# A helical minibinder against an immunity protein 63 domain

The target was an immunity protein 63 domain-containing protein from Verrucomicrobiota, and the sequence used may represent a single domain of it.

Target sequence: MDLYHTTDMDGVSELNPDEARMEQLIAQLDMPHFEEADHPDLSLVHDPSGWTLTLYPSGIVTYENLEDEDDQPRFMTGILRAKALQLWKSLARGDIEGLNGLPWLRDEV

The starting design was a minibinder of 66 residues: HLTEMEEYLIQLAIVFNKWLDKLEEYIEKLENSDDEIRKRKIRYKIFQVIKVLIFLGNARPKKVSQ

Folding the sequences together gives this model.
């Protein structure tokens, strides 16, 4: 059984939110004043693996592993909210291999 | 045959202990590192692991919403 948790714009974490709840969380990115929140991003952590997807209002998505000290965060741009939901669903079910195969960019500096 | 609650709590404990072991590993690496760039990377990872541990340590089973 995979464990995962999300953290919202107020820093509030939930264990194993379902798809409908994930959709509600992702909708926060479009709320007025989202960027004024304490944490103007949303994250989902796959707890057994440490892989983390973080969503930004700009359409940037980052992908990093908390277990690897040398891991450089990967990112994609232009990610629409429906795609962001699909990415979160994939990570929530532990599809690490599928996520790793996506065309992530890296910041070399 | 374990109940759903017992299986959930066991999985939570397994994952929690994994991250506790990882935290100890990172602390040892930080103490043994002379490189300031590597030390900053390790401190960042320690911070993130601590956040996971705090969340998992406070996690409680919740009712499934319909």
């Amino acid at each position: 059984m995979d464990l995962y948790h999300t953290t919202d714009m107020d820093g509030v974490s939930e264990l194993n939110p379902d798809e409908a709840r994930m959709e509600q969380l992702i909708a926060q990115l479009d709320m007025p004043h989202f960027e004024e929140a304490d944490h103007p991003d949303l994250s989902l952590v796959h707890d057994p693996s440490g892989w983390t997807l973080t969503l930004y209002p700009s359409g940037i998505v980052t992908y990093e592993n908390l277990e690897d000290e040398d891991d450089q965060p990967r990112f994609m741009t232009g990610i629409l909210r429906a795609k962001a939901l699909q990415l979160w669903k994939s990570l929530a079910r532990g599809d690490i291999e599928g996520l790793n195969g996506l065309p992530w960019l890296r910041d070399e500096v | 045959h374990l109940t759903e609650m017992e299986e959930y709590l066991i999985q939570l404990a397994i994952v929690f202990n994994k991250w506790l072991d990882k935290l100890e590993e990172y602390i040892e690496k930080l103490e043994n590192s002379d490189d300031e760039i590597r030390k900053r990377k390790i401190r960042y990872k320690i911070f993130q692991v601590i956040k996971v541990l705090i969340f998992l340590g406070n996690a409680r089973p919740k009712k499934v919403s319909q």

All structures and effects on binding described here were computational predictions, not measurements.

The binder laid two helices across the target. On the first, Y8, Q11, L12 and V15 gathered around target L3, while V15, K18 and W19 met the target loop containing D47 and P48. Farther along, W19, K22, Y26 and K29 followed a largely acidic target loop running from L66 to E69.

The second helix approached that acidic loop through R38, K45 and Q48, and rested F55 on the target's strand residues H5, S13, E14 and L15. Each subsequent design made one substitution in the current lead, the best binder up to that point.

## Q11Y

Binder Q11, on the first helix, hydrogen-bonded to the backbone of target M1 and lay against target L3. The Q11Y variant was predicted to engage the target far more strongly than the starting design, and it became the current lead.

The tyrosine gave up the hydrogen bond but touched target M1, L3 and P48, suggesting that a broad ring suited this nonpolar patch. Elsewhere, binder Y8 gained hydrogen bonds to the target's D2 backbone and N16, and binder L56 met target D47.

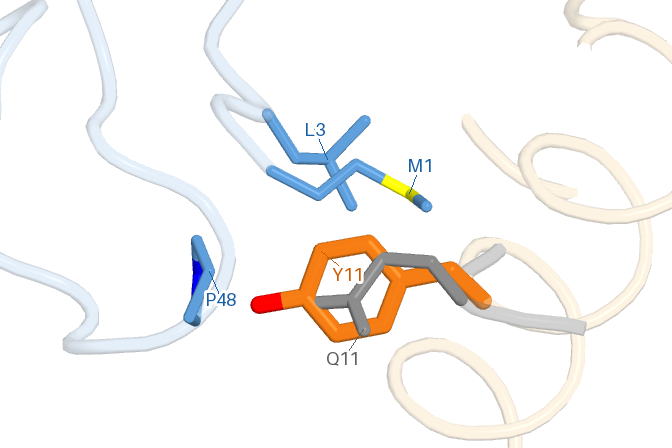
Q11Y beside target M1, L3 and P48, with the old side chain in gray, the new one in orange and target residues in blue. Here and below, any dashes link polar atoms that lie close in one sampled model; the text counts only contacts that most of the models share.

## K22R

Binder K22 lay against target E67 and hydrogen-bonded to its backbone. The predicted interface of K22R was worse than that of the current lead, so lysine stayed.

Arginine formed a salt bridge with target E67 and bonded to the backbone of target D47 and P48. However, binder K18 lost its own bridge to E67, and binder Y8 lost both new hydrogen bonds. The local gains apparently did not repay these losses.

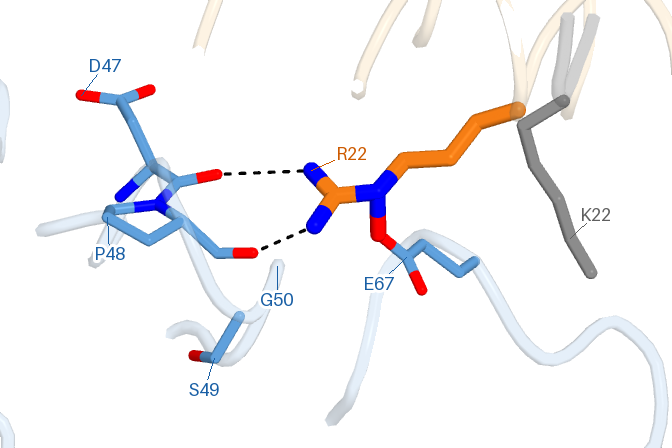
K22R with target D47, P48, S49, G50 and E67.

## V15F

Binder V15 sat among target L3, D47 and P48. With V15F, the binder was expected to bind far worse, and the substitution was dropped.

The variant could not be placed reliably on the target. A plausible explanation was that the space fitted a compact valine, and that a phenyl ring would hold the helix away from the surface.

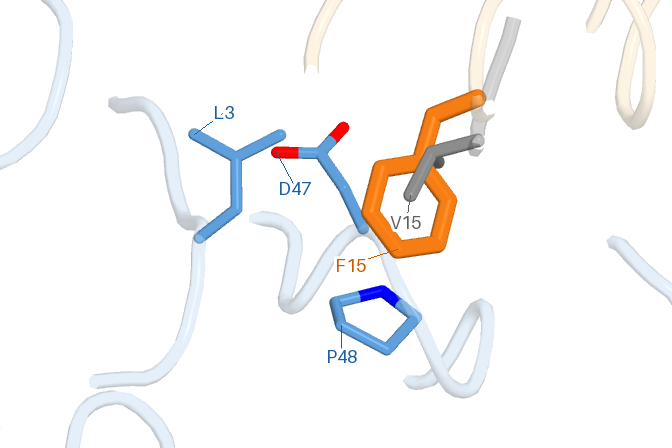
V15F with target L3, D47 and P48.

## Y26R

Binder Y26, late in the first helix, hydrogen-bonded to the target backbone from L66 through E69 and leaned on E69. Y26R brought a large predicted loss in affinity and was not kept.

No dependable binding arrangement emerged. Although arginine complemented the loop's negative charge, charge alone seemed unable to replace the fit of the tyrosine.

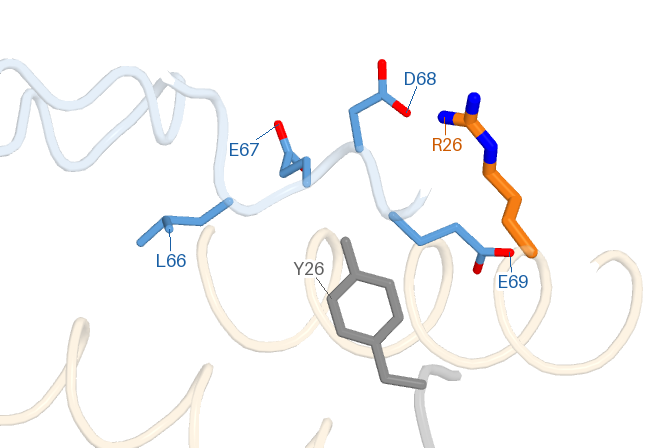
Y26R laid onto the earlier design's pose, with target L66, E67, D68 and E69.

## K45A

In the current lead, K45 on the second helix formed a salt bridge with target E64, bonded to the backbone of target N65 and D68, and lay against target L66 and E69. The K45A variant was predicted to engage the target far less strongly and was discarded.

Alanine only grazed target E69, and binder Y8 and P61 also lost contacts. The long, charged lysine had probably helped fasten this helix to the acidic loop.

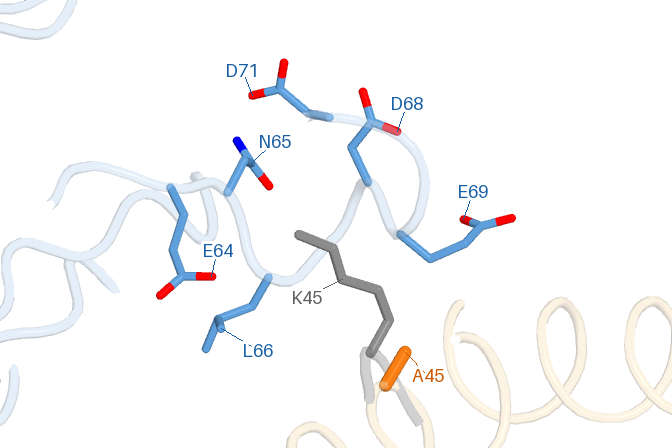
K45A with target E64, N65, L66, D68, E69 and D71.

## Q48R

Binder Q48, one helical turn beyond K45, rested on target L66. The modelled interface of Q48R was far better than that of the current lead, and this design, carrying both Q11Y and Q48R, took its place.

Arginine kept the contact with target L66 and added a salt bridge to target E64, which binder K45 no longer bridged. The gain probably came from a side chain that could lie along the leucine while delivering its charge to the glutamate.

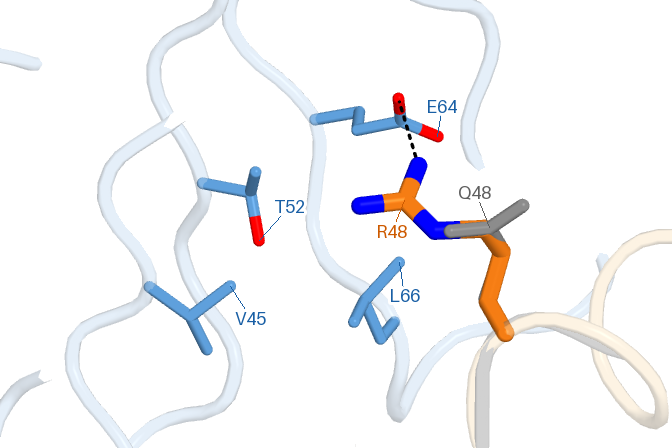
Q48R with target V45, T52, E64 and L66.

## K41R

Binder K41, on the second helix, made only glancing contact with target Q72. With K41R, the binder was expected to bind about equally well, and the current lead was unchanged.

Arginine settled more closely against target Q72, and binder R38 gained a salt bridge to target D70. Binder E25, however, came near the like-charged target E69. These peripheral changes may have cancelled out or simply mattered little.

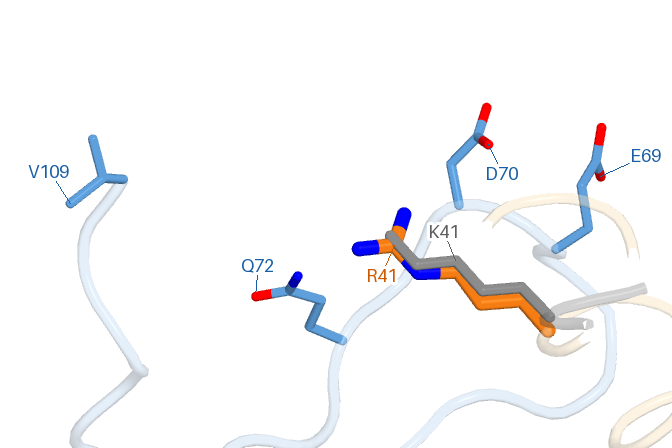
K41R with target E69, D70, Q72 and V109.

## V52S

Binder V52, also on the second helix, lightly brushed target H5, D47 and L66. V52S produced a large computed loss in affinity, so valine was retained.

The variant had no well-defined position on the target. Valine's sparse contacts did not explain so large an effect, though a small polar serine might have left a gap or destabilized the helix.

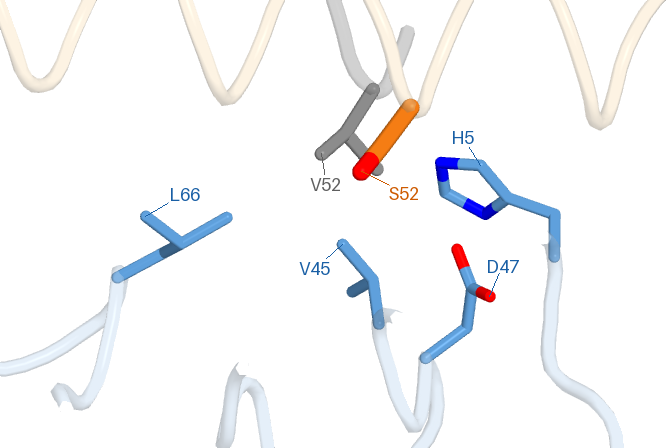
V52S with target H5, V45, D47 and L66.

## Y11M

Binder Y11 covered target M1 and L3 in the current lead. The Y11M variant was predicted to engage the target much less strongly and was set aside.

Methionine touched the same residues, but binder Y8 lost its bond to the target D2 backbone, and binder P61 left target L15. A flexible nonpolar chain seemed unable to support the surrounding interface as the rigid ring had.

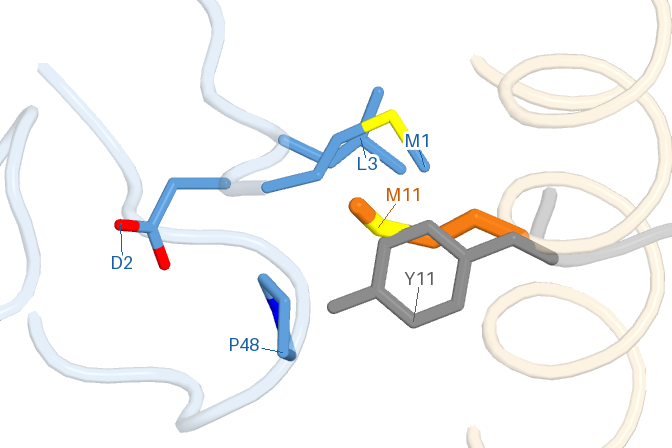
Y11M with target M1, D2, L3 and P48.

## W19A

Binder W19 spanned two target loops, bonding to the backbone of D47 and lying against G50, L66 and E67. The predicted interface of W19A was far worse than that of the current lead, and tryptophan stayed.

No trustworthy model of the complex was obtained. Alanine offered neither the indole's broad surface nor its hydrogen-bond donor, so the substitution probably removed a central anchor.

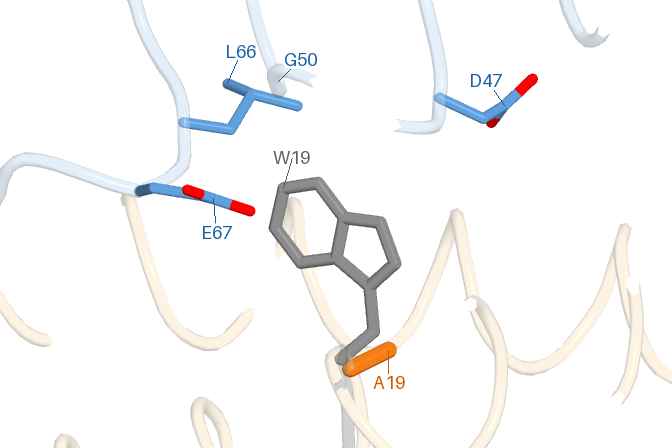
W19A laid onto the earlier design's pose, with target D47, G50, L66 and E67.

## R60I

Binder R60, in the loop after the second helix, scarcely reached target L15. With R60I, the binder was expected to bind far worse, and the change was not adopted.

Isoleucine made no consistent contact with the target. Binder Y8 lost its hydrogen bonds to target D2 and N16, and binder P61 lost contact with target L15. The effect was presumably indirect, perhaps through a change in the shape of the binder's loop.

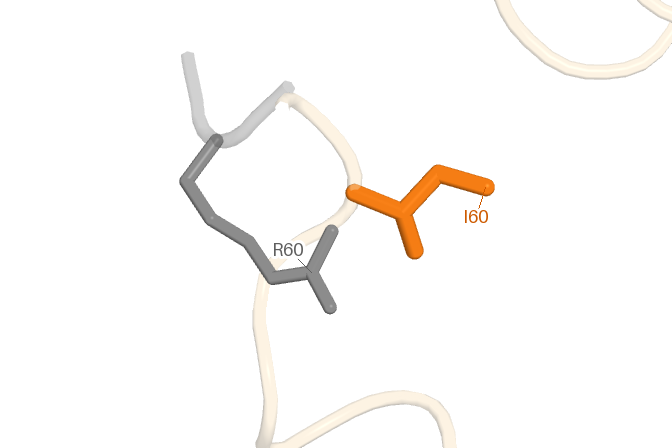
R60I with the old binder laid onto the new pose and no target residue near enough to be drawn.

## Y11V

The ring of binder Y11, lying over target M1 and L3, was next exchanged for valine. Y11V showed a large predicted loss in affinity, leaving tyrosine in place.

Valine touched only target M1. Binder Y8 picked up contact with target L3 but lost its bond to the D2 backbone. Together with the methionine result, this suggested that the position needed the ring's size and shape as well as nonpolar character.

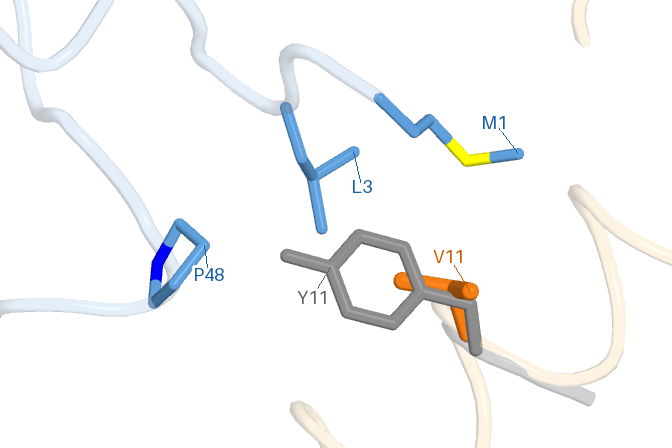
Y11V with target M1, L3 and P48.

## Y26F

Y26F removed the hydroxyl from binder Y26, which bonded to the backbone of target L66 through E69. The variant was predicted to engage the target about as strongly as the current lead, which was retained.

Phenylalanine lay against target E67, D68 and E69 without those hydrogen bonds, while binder W19 gained contacts with target V45 and D47. The ring therefore appeared to matter more than the hydroxyl, although the added packing may have offered some compensation.

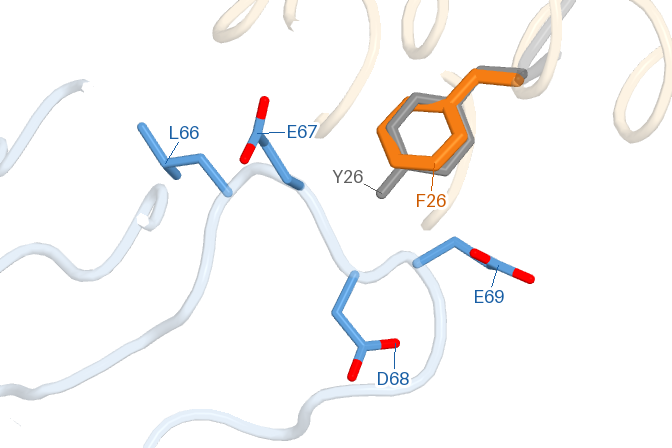
Y26F with target L66, E67, D68 and E69.

## Y26R revisited

Binder Y26, still bonded to the backbone of the target's acidic loop, was again replaced with arginine, now in the presence of Q48R. The modelled interface was far worse than that of the current lead, and the design was dropped.

Once more, the binder's placement was uncertain. Given that phenylalanine was tolerated, the missing aromatic ring was a likelier cause than the missing hydroxyl.

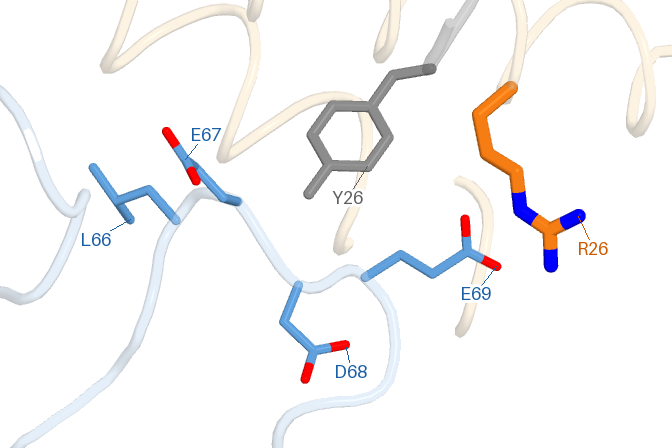
Y26R overlaid on the earlier design's pose, beside target L66, E67, D68 and E69.

## Y26N

Y26N put a short amide where binder Y26 had reached target L66 through E69. With this substitution, the binder was expected to bind far worse, so tyrosine remained.

The prediction did not settle on a reliable complex. Asparagine could form hydrogen bonds in principle, but it probably lacked the reach and flat surface shared by tyrosine and phenylalanine.

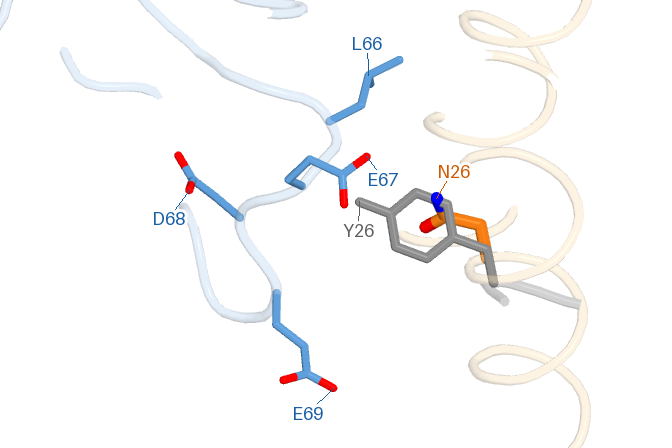
Y26N with target L66, E67, D68 and E69.

## W19K

Binder W19, bonded to the target D47 backbone and set against target G50, L66 and E67, was changed to lysine. W19K gave a large predicted loss in affinity and was not carried forward.

Lysine preserved the backbone bond and formed a salt bridge with target E67, but it no longer covered G50 or L66, and binder K18 lost its bridge to E67. As with alanine, the loss of the indole's surface seemed decisive.

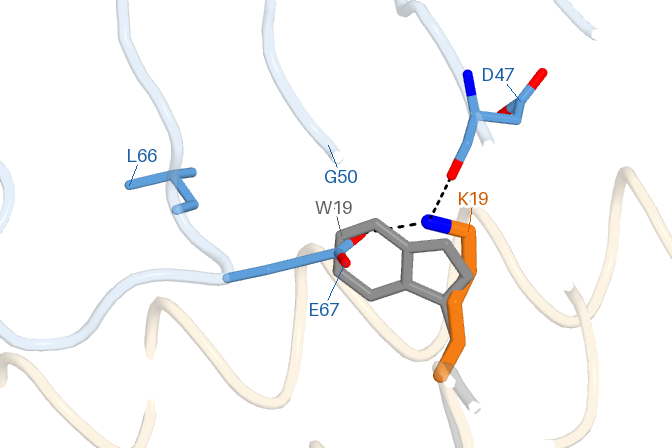
W19K with target D47, G50, L66 and E67.

## A59G

Binder A59, in the loop beyond the second helix, had only a faint contact with target L15. The A59G variant was predicted to engage the target far less strongly than the current lead, and alanine was kept.

No convincing bound arrangement was found, and that faint contact hardly accounted for the result. Glycine may have loosened the backbone between binder F55 and P61, both of which rested on target L15.

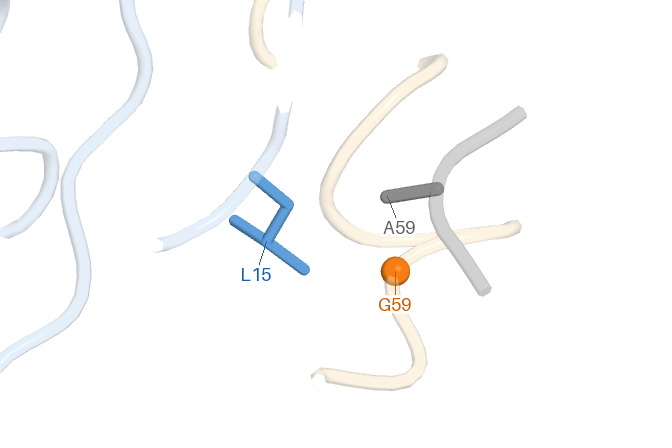
A59G with target L15.

## K45H

Binder K45 bonded to the backbone of target N65 and D68 and lay along target L66 and E69. The predicted interface of K45H was worse than that of the current lead, so lysine stayed.

Histidine retained the packing but lost both hydrogen bonds. Being shorter and mostly uncharged, it probably could not stand in for lysine's ammonium group. The surviving packing may explain why the penalty was milder than alanine's had been in an earlier lead.

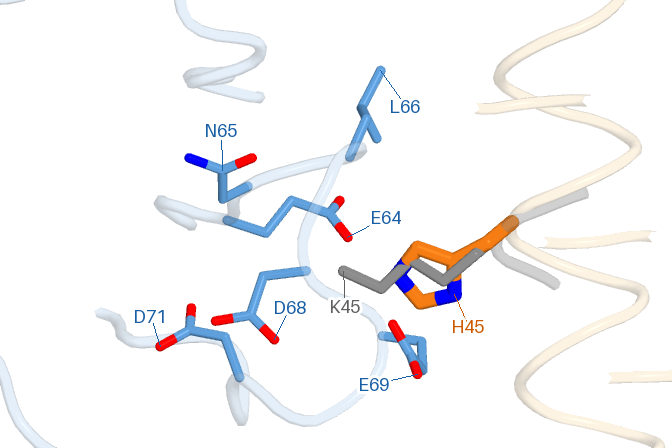
K45H with target E64, N65, L66, D68, E69 and D71.

## V15K

Binder V15, nestled against target L3, D47 and P48, was replaced with lysine. With V15K, the binder was expected to bind far worse, and the current lead stood.

The variant could not be positioned with any certainty, despite the opposite charge available on target D47. As with phenylalanine, the side chain was probably too large for the site, and burying a charge may have added to the cost.

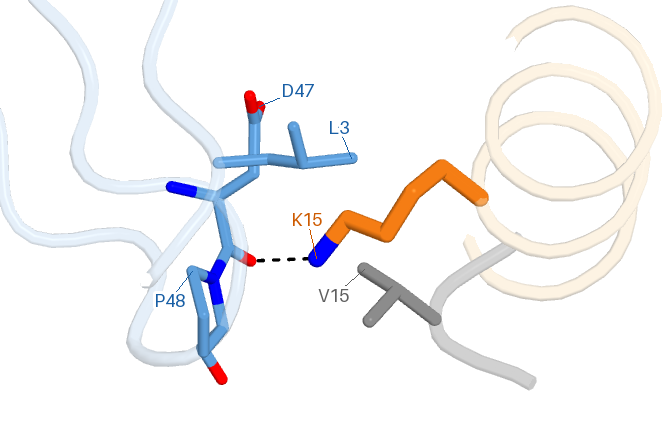
V15K with target L3, D47 and P48.

## The final design

The best design overall carried Q11Y and Q48R: HLTEMEEYLIYLAIVFNKWLDKLEEYIEKLENSDDEIRKRKIRYKIFRVIKVLIFLGNARPKKVSQ

It was predicted to bind far better than the starting design, and its interface was modelled with confidence. At one end, binder Y8 and Y11 held the target's N-terminal residues. Toward the other, binder R48 paired with target E64, which also received a hydrogen bond from binder Y44.

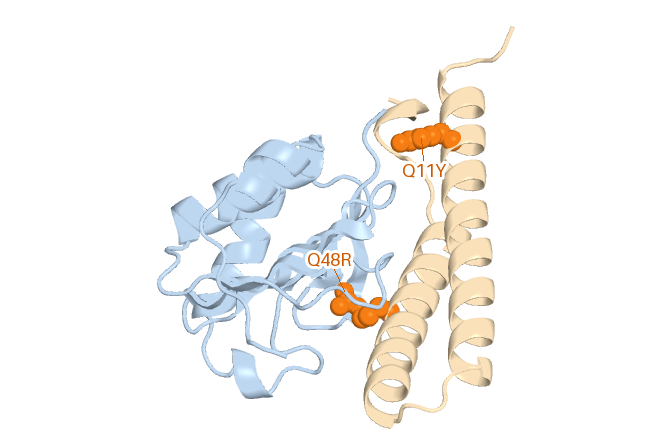
The whole final complex, with the target in pale blue, the binder in pale orange and the side chains introduced by Q11Y and Q48R as orange spheres.

## What this target wants from a binder

On the binder's first helix, the predictions favored aromatic side chains at three positions: tyrosine at 11 over target M1 and L3, tryptophan at 19 between the target's two loops, and tyrosine or phenylalanine at 26 against the acidic loop. Among these rings, position 15 was best served by a compact valine.

On the second helix, they favored long, positively charged side chains with specific partners: lysine at 45 for the backbone of target N65 and D68, and arginine at 48 for target E64 and L66. Binder position 41 accepted either lysine or arginine.

The predictions discouraged adding positive charge merely because the target was acidic, since it fared badly at binder positions 15, 19 and 26. Even exchanging lysine for arginine at 22 was unfavorable. They also favored keeping binder V52, A59 and R60, where the substitutions tried caused large predicted losses although the original residues made little contact with the target.